Engineer: The binder covers a stretch of loop near the N-terminus of a NusG-like N-terminal domain-containing protein from an Acidobacteriota bacterium, along with the neighbouring strands and helix ends.

The target is: MGSLQVIQGIPTTHLEASSWYAVHTRSRHEKRVDTELEQKGITTFLPLLTETRKWSDRRMKVDVPLFSCYLFVNIPATPDVRIAVLRTPGVLSFVGGNHLGSPVPAHEIENIQTILEKKVPFAAHPFIEVGQRVRIRGGALDGIEGVISRFGGSDRLVISVQTIQRSLSITVEGYDVEPLERTKRAMCI

The starting minibinder is: QVQIAATPNGYLALKIDGEWYAMDKEKQFFKYKDDKYTLLTKKERDAILKKYGLEDLDPKEIFKNQ

Backbone model:
Amino acid sequence: MGSLQVIQGIPTTHLEASSWYAVHTRSRHEKRVDTELEQKGITTFLPLLTETRKWSDRRMKVDVPLFSCYLFVNIPATPDVRIAVLRTPGVLSFVGGNHLGSPVPAHEIENIQTILEKKVPFAAHPFIEVGQRVRIRGGALDGIEGVISRFGGSDRLVISVQTIQRSLSITVEGYDVEPLERTKRAMCI
Amino acid sequence: QVQIAATPNGYLALKIDGEWYAMDKEKQFFKYKDDKYTLLTKKERDAILKKYGLEDLDPKEIFKNQ
């Protein structure tokens, strides 16, 4: 059994910290890409939405990608790892940045992971970036930030991934929320 | 023989039988060879971790208090 101790001579050259990146995939290849990347030793995140589909006289539950044609990888920005991702069948490109992809802020990924882990009901939502920002206080989602949007007669908390311009929403009913700085567009005059 | 240390850049450095490895917070596993770290497949990682009794190593727990 190994032990944690001070070690000298650790080779740290070209060992960069990992960041999240969005990967653009062929349609309906998200799950296959996810599996193949995982087999390559790459950490992935493919958020799924469970849909109930009516088929004949039956109802069936199907897990579909929350963000069609996208998944996320947490990787160091080294050429070898990027090439391993790009060579995976069904991968089209990294999202953003010329040839390298733009890092996805960790908190955007963590918000979604927390919602899925805590099994909070959620739905896909049109991307929005303007509105009253709030933070959840207390409960399973303490500290999660988003924008309040009224949808279907109730307030929803919208959580977004800026890099791919996609969002999900959850109900705020039953949570205490703390208002934050309101996101505003610049106004003429 | 296995030695493990946390590094400032968020990796666990492992020295296993004279060979250097690195593991990030997500358990991605790299082998040092020819002056660089190369990503190992899941199968290669799992085989090494099993051989040296490290299946329960959790980098997130090690970095949790840092």

Analyst: All structures and binding effects here come from computation, not experiment. Each step is compared with the parent, the best design so far.

Engineer: The first step changes binder strand 5 with Y37H and L39F. Is this a poorer binder?

Analyst: Yes, it is predicted to be far poorer. In the parent, Y37 rests on target P11 and L15, and L39 on target G41 and I42. The variant cannot be placed reliably, and neither change can be singled out.

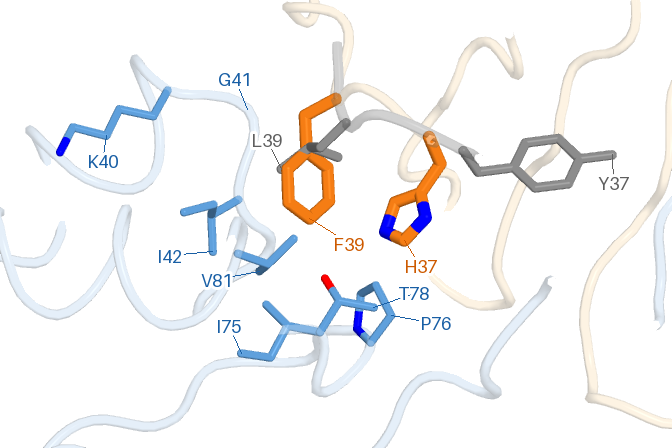
L39F, made with Y37H, near target G41, I42 and V81, with the old side chain gray, the new one orange and target residues blue. Dashes in these pictures mark polar contacts in a single prediction; some don't hold up in repeat predictions, and the text doesn't count them.

Engineer: Would A5M with A6M, in strand 1, bind less well?

Analyst: Yes, the prediction is weaker binding. Binder A5 lies against target I7, while A6 grazes target L4. Long methionines may crowd this edge, but their placement is too uncertain to tell.

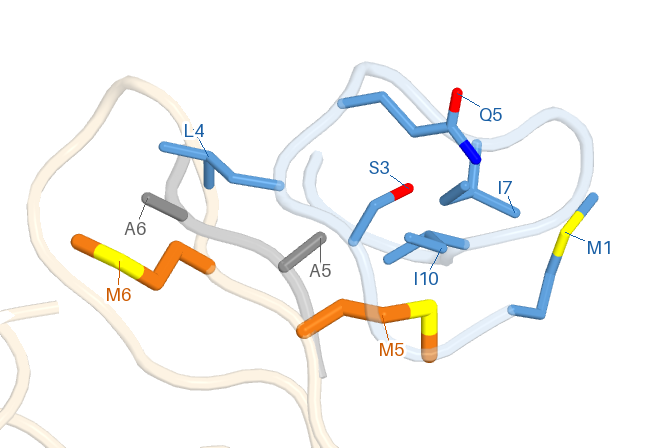
A5M and A6M near target L4, I7 and I10.

Engineer: How does A5L with Q28I rate for affinity?

Analyst: Negative, most likely. Binder position 5 shifts from target I7 to I10. In strand 4, isoleucine gives up glutamine's hydrogen bonds to the target backbone at T43 and N74, and sits against T43 and I75. Either change could be responsible.

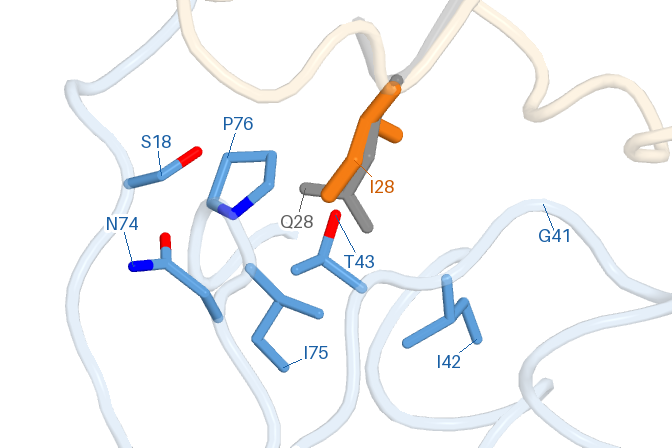
Q28I near target T43, N74 and I75.

Engineer: Do L39K and K42A make a poorer binder?

Analyst: Yes, far poorer in the prediction, with no dependable binding arrangement. Binder L39 covers target G41 and I42, and K42, in helix 1, lies along target Q39. Putting charge on a nonpolar patch and shortening that lysine could both hurt.

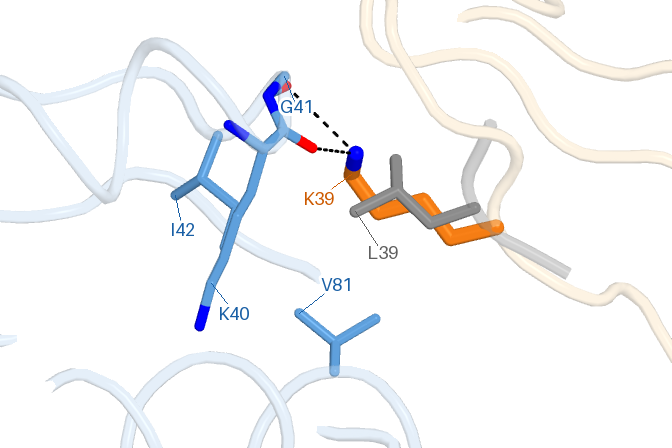
L39K near target G41 and I42.

Engineer: Would L39Y alone bind less well?

Analyst: Yes, it is expected to. The tyrosine keeps target G41 and I42 and also reaches V81, so lost contacts do not explain this. The site may suit leucine's shape better than a ring.

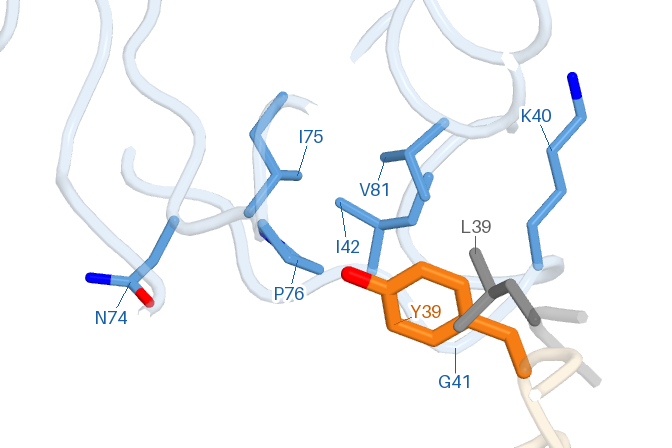
L39Y beside target G41, I42 and V81.

Engineer: How do the loop changes E26Y and T41N rate?

Analyst: Positive, most likely, and both enter the parent. Binder Y26 keeps target T43 and N74 and reaches target W20, though the backbone hydrogen bond to T43 goes. Binder N41 settles against target K40, which threonine only brushes. Aromatic contact with tryptophan plausibly helps, but this step cannot divide the credit.

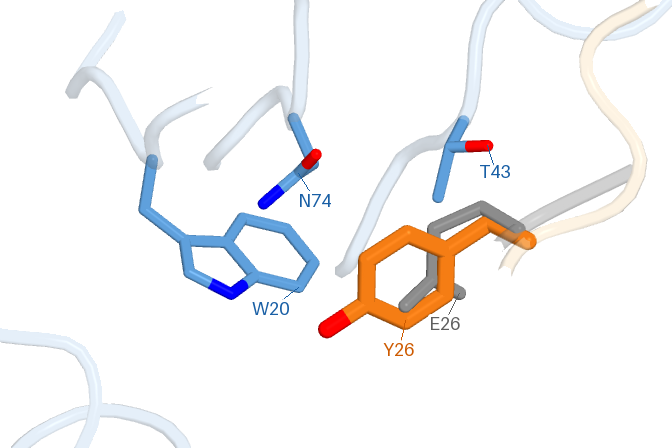
E26Y beside target W20, T43 and N74.

Engineer: Is Q28I, alone on this parent, a poorer binder?

Analyst: No, it is predicted to be better, and it is kept. Isoleucine again trades glutamine's hydrogen bonds for contact with target I75, and binder F30 gains target V81. A more continuous nonpolar patch may be the benefit. This points to A5L as the earlier liability, although the parents differ.

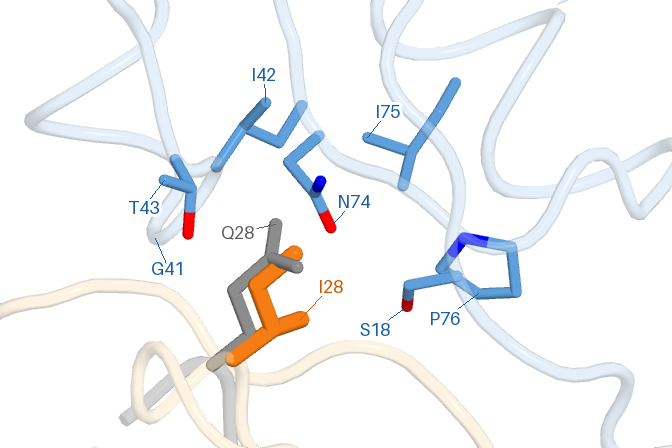
Q28I beside target T43, I75 and P76.

Engineer: Would F30Y, in strand 4, bind less well?

Analyst: Yes, far less well by prediction. Phenylalanine nestles among target L15, P76 and V81. Tyrosine loses P76, and the salt bridge from binder K36 to target D80 also goes. The hydroxyl probably fits badly in this greasy hollow.

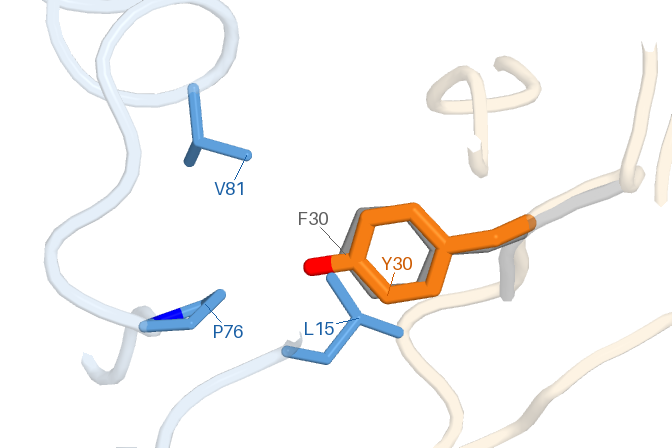
F30Y among target L15, P76 and V81.

Engineer: How does F30Q rate?

Analyst: Strongly negative, most likely. Glutamine only skims target L15 and P76 and loses V81. Binder A22 and I28 pick up L15 and P76 respectively, but apparently cannot replace the ring.

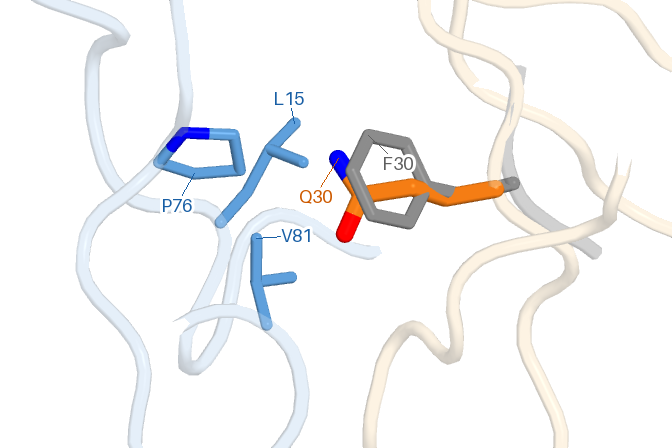
F30Q near target L15, P76 and V81.

Engineer: Do A6P and P8E, in strand 1, make a poorer binder?

Analyst: No, a better one is predicted, and both are carried forward. Binder position 6 loses its faint touch on target L4, E8 brushes target H14, and binder N9 gains target A17. The direct contacts explain little; moving the proline may reshape the backbone favorably.

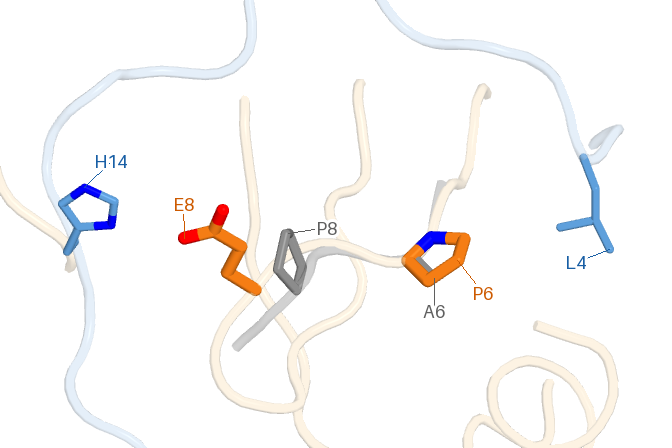
A6P and P8E near target L4 and H14.

Engineer: Would Y26H with N41V bind less well?

Analyst: Yes, the predicted drop is large. Histidine retains target T43 and N74 but loses target W20, while valine still meets target K40. The smaller ring is the likelier cause, though it is not isolated here.

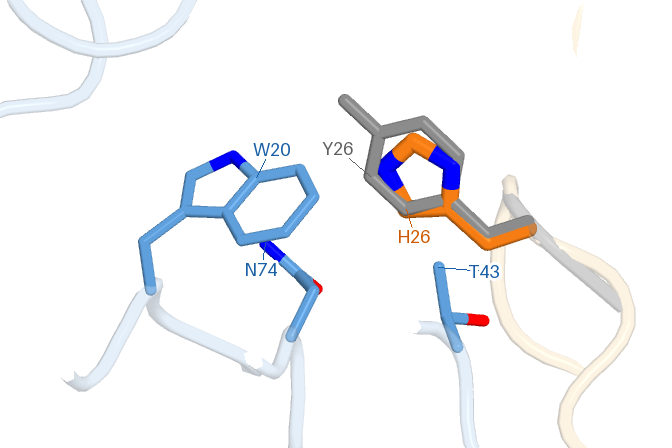
Y26H near target W20, T43 and N74.

Engineer: How do Q3E and the binder's own W20F rate?

Analyst: Null, most likely, so the parent stays. Binder position 3 keeps target I7. In strand 3, phenylalanine still covers target G9, I10 and P11 but releases I7 and Q8. Binder K15 picks up both, which may compensate.

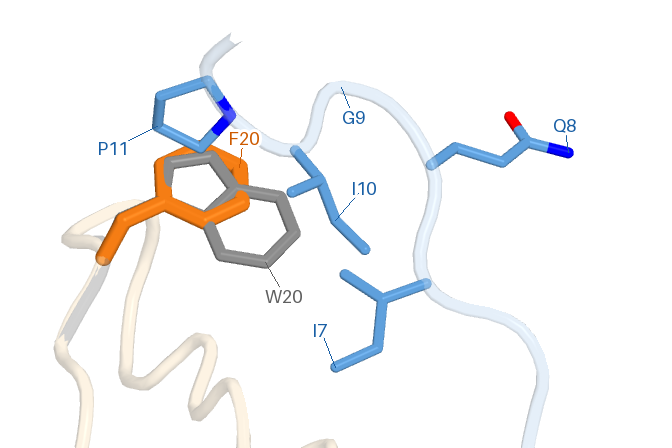
Binder W20F along target I7 through P11.

Engineer: Is Y26N a poorer binder?

Analyst: Yes, far poorer as modelled. Asparagine keeps only target T43, losing W20 and N74. Binder F30 also loses target L15, and Y11 its hydrogen bond to target S18. This lone change supports the idea that a large ring here steadies the wider interface.

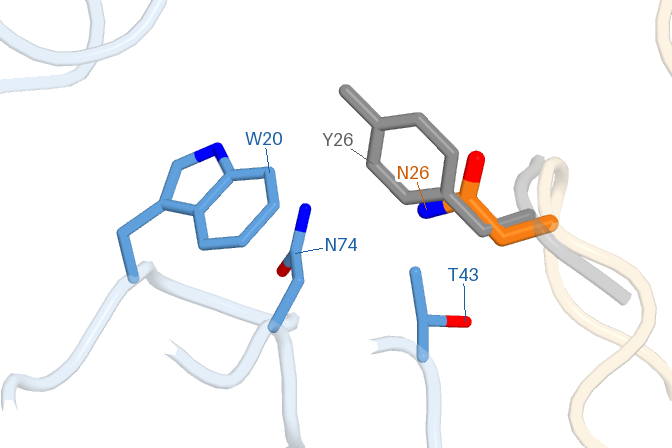
Y26N near target W20, T43 and N74.

Engineer: Would A5S with I62Y bind less well?

Analyst: No, about as well in the prediction, and neither is kept. Serine, small like alanine, stays against target I7. Binder position 62, in helix 2, newly reaches target L4, with no evident net gain.

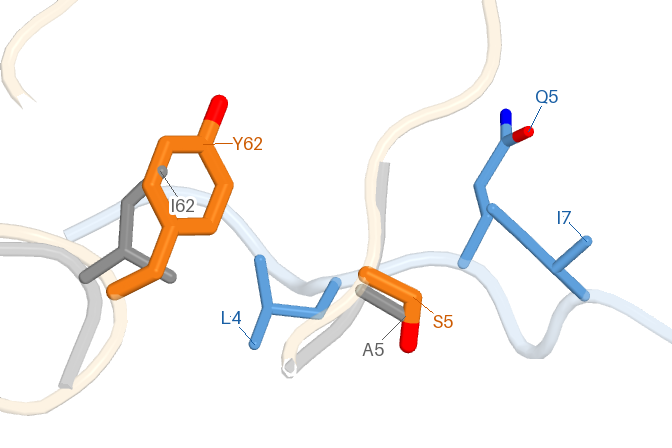
A5S and I62Y near target L4 and I7.

Engineer: How does Y32R, in strand 4, rate?

Analyst: Null, most likely, leaving the parent unchanged. Both side chains lie against target P11, so arginine's hydrocarbon stem can probably stand in for the ring.

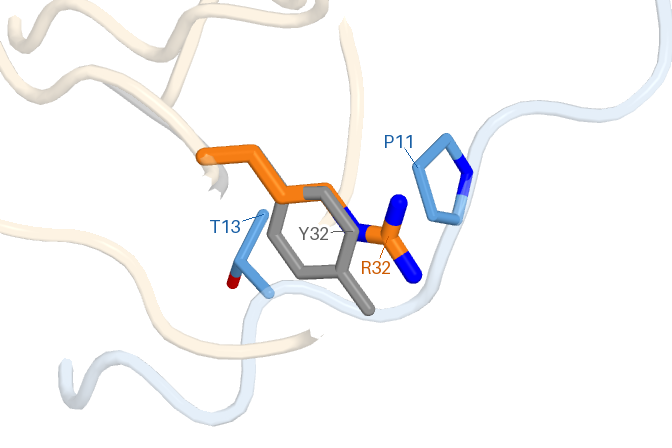
Y32R near target P11 and T13.

Engineer: Do Y11H and F30Y make a poorer binder?

Analyst: Yes, a far poorer one is predicted. In strand 2, histidine keeps target L15 but loses tyrosine's hydrogen bonds to target S18 and the E16 backbone. Binder Y30 loses target P76 and V81. F30Y is already costly alone, so the share of Y11H is unclear.

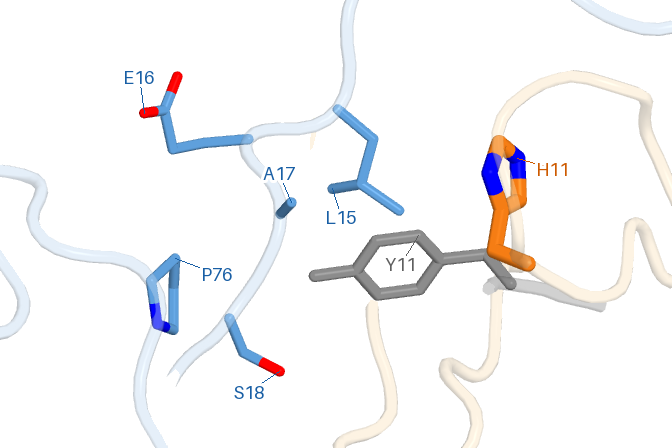
Y11H near target L15, E16 and S18.

Engineer: Would F30E with L57M bind less well?

Analyst: Yes, it is expected to bind far less well. Glutamate loses target V81 and scarcely reaches L15 and P76. Binder position 57 has no lasting target contact either way, so charge in the nonpolar hollow is the likely cause.

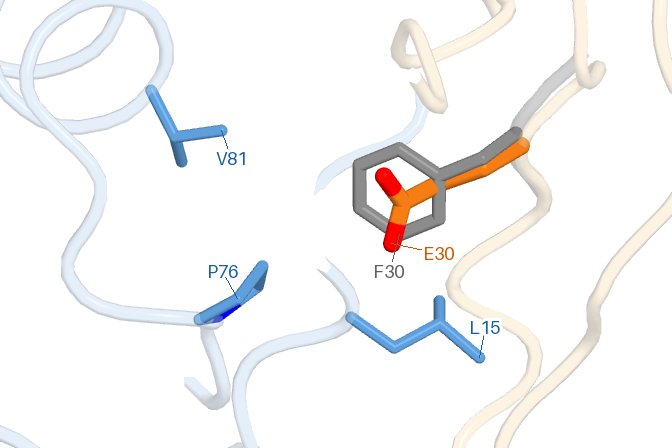
F30E near target L15, P76 and V81.

Engineer: How do N9V and K42H rate?

Analyst: Strongly negative, most likely. In the binder loop, valine touches target L15 but loses asparagine's hydrogen bond to that backbone and its contact with A17. Histidine shifts from target Q39 toward G41 and bonds to the E38 backbone instead. Binder F30 also loses target L15. Either change could carry the cost.

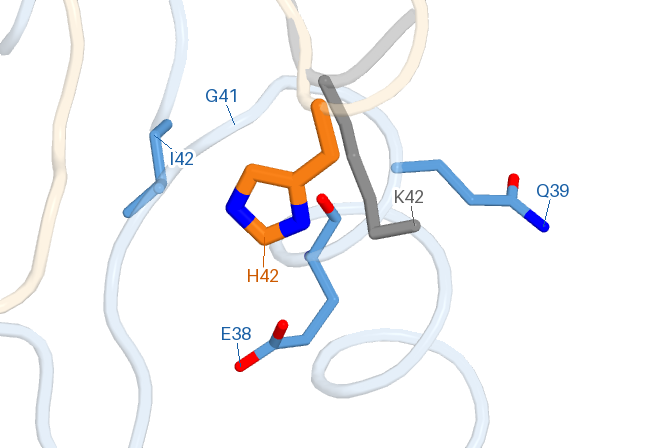
K42H near target E38, Q39 and G41.

Engineer: Which design is best overall?

Analyst: The one carrying A6P, P8E, E26Y, Q28I and T41N, which is predicted to bind far better than the start.

Its sequence is: QVQIAPTENGYLALKIDGEWYAMDKYKIFFKYKDDKYTLLNKKERDAILKKYGLEDLDPKEIFKNQ

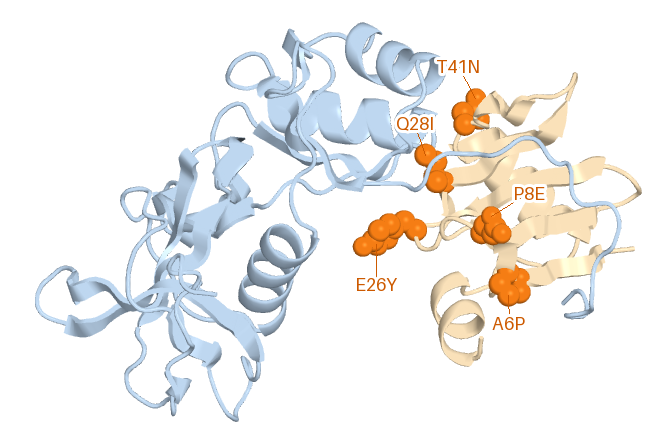
The final complex, with the target pale blue, the binder pale orange and side chains that differ from the start as orange spheres.

Engineer: What does this target want from a binder?

Analyst: The predictions most clearly favor phenylalanine at binder position 30, among target L15, P76 and V81, and tyrosine at 26, against target W20. They also favor isoleucine over glutamine at 28, and leucine at 39 beside target I42.

On weaker evidence from paired changes, they favor a small residue at binder position 5, proline at 6 with glutamate at 8, and keeping N9, Y11 and K42, which hydrogen-bond to the target backbone. Position 32 accepts arginine, and 20 appears to accept a smaller aromatic.

They disfavor polar or charged groups at binder position 30, even a single hydroxyl, along with smaller polar residues at 26, rings or lysine at 39, and probably bulk at 5.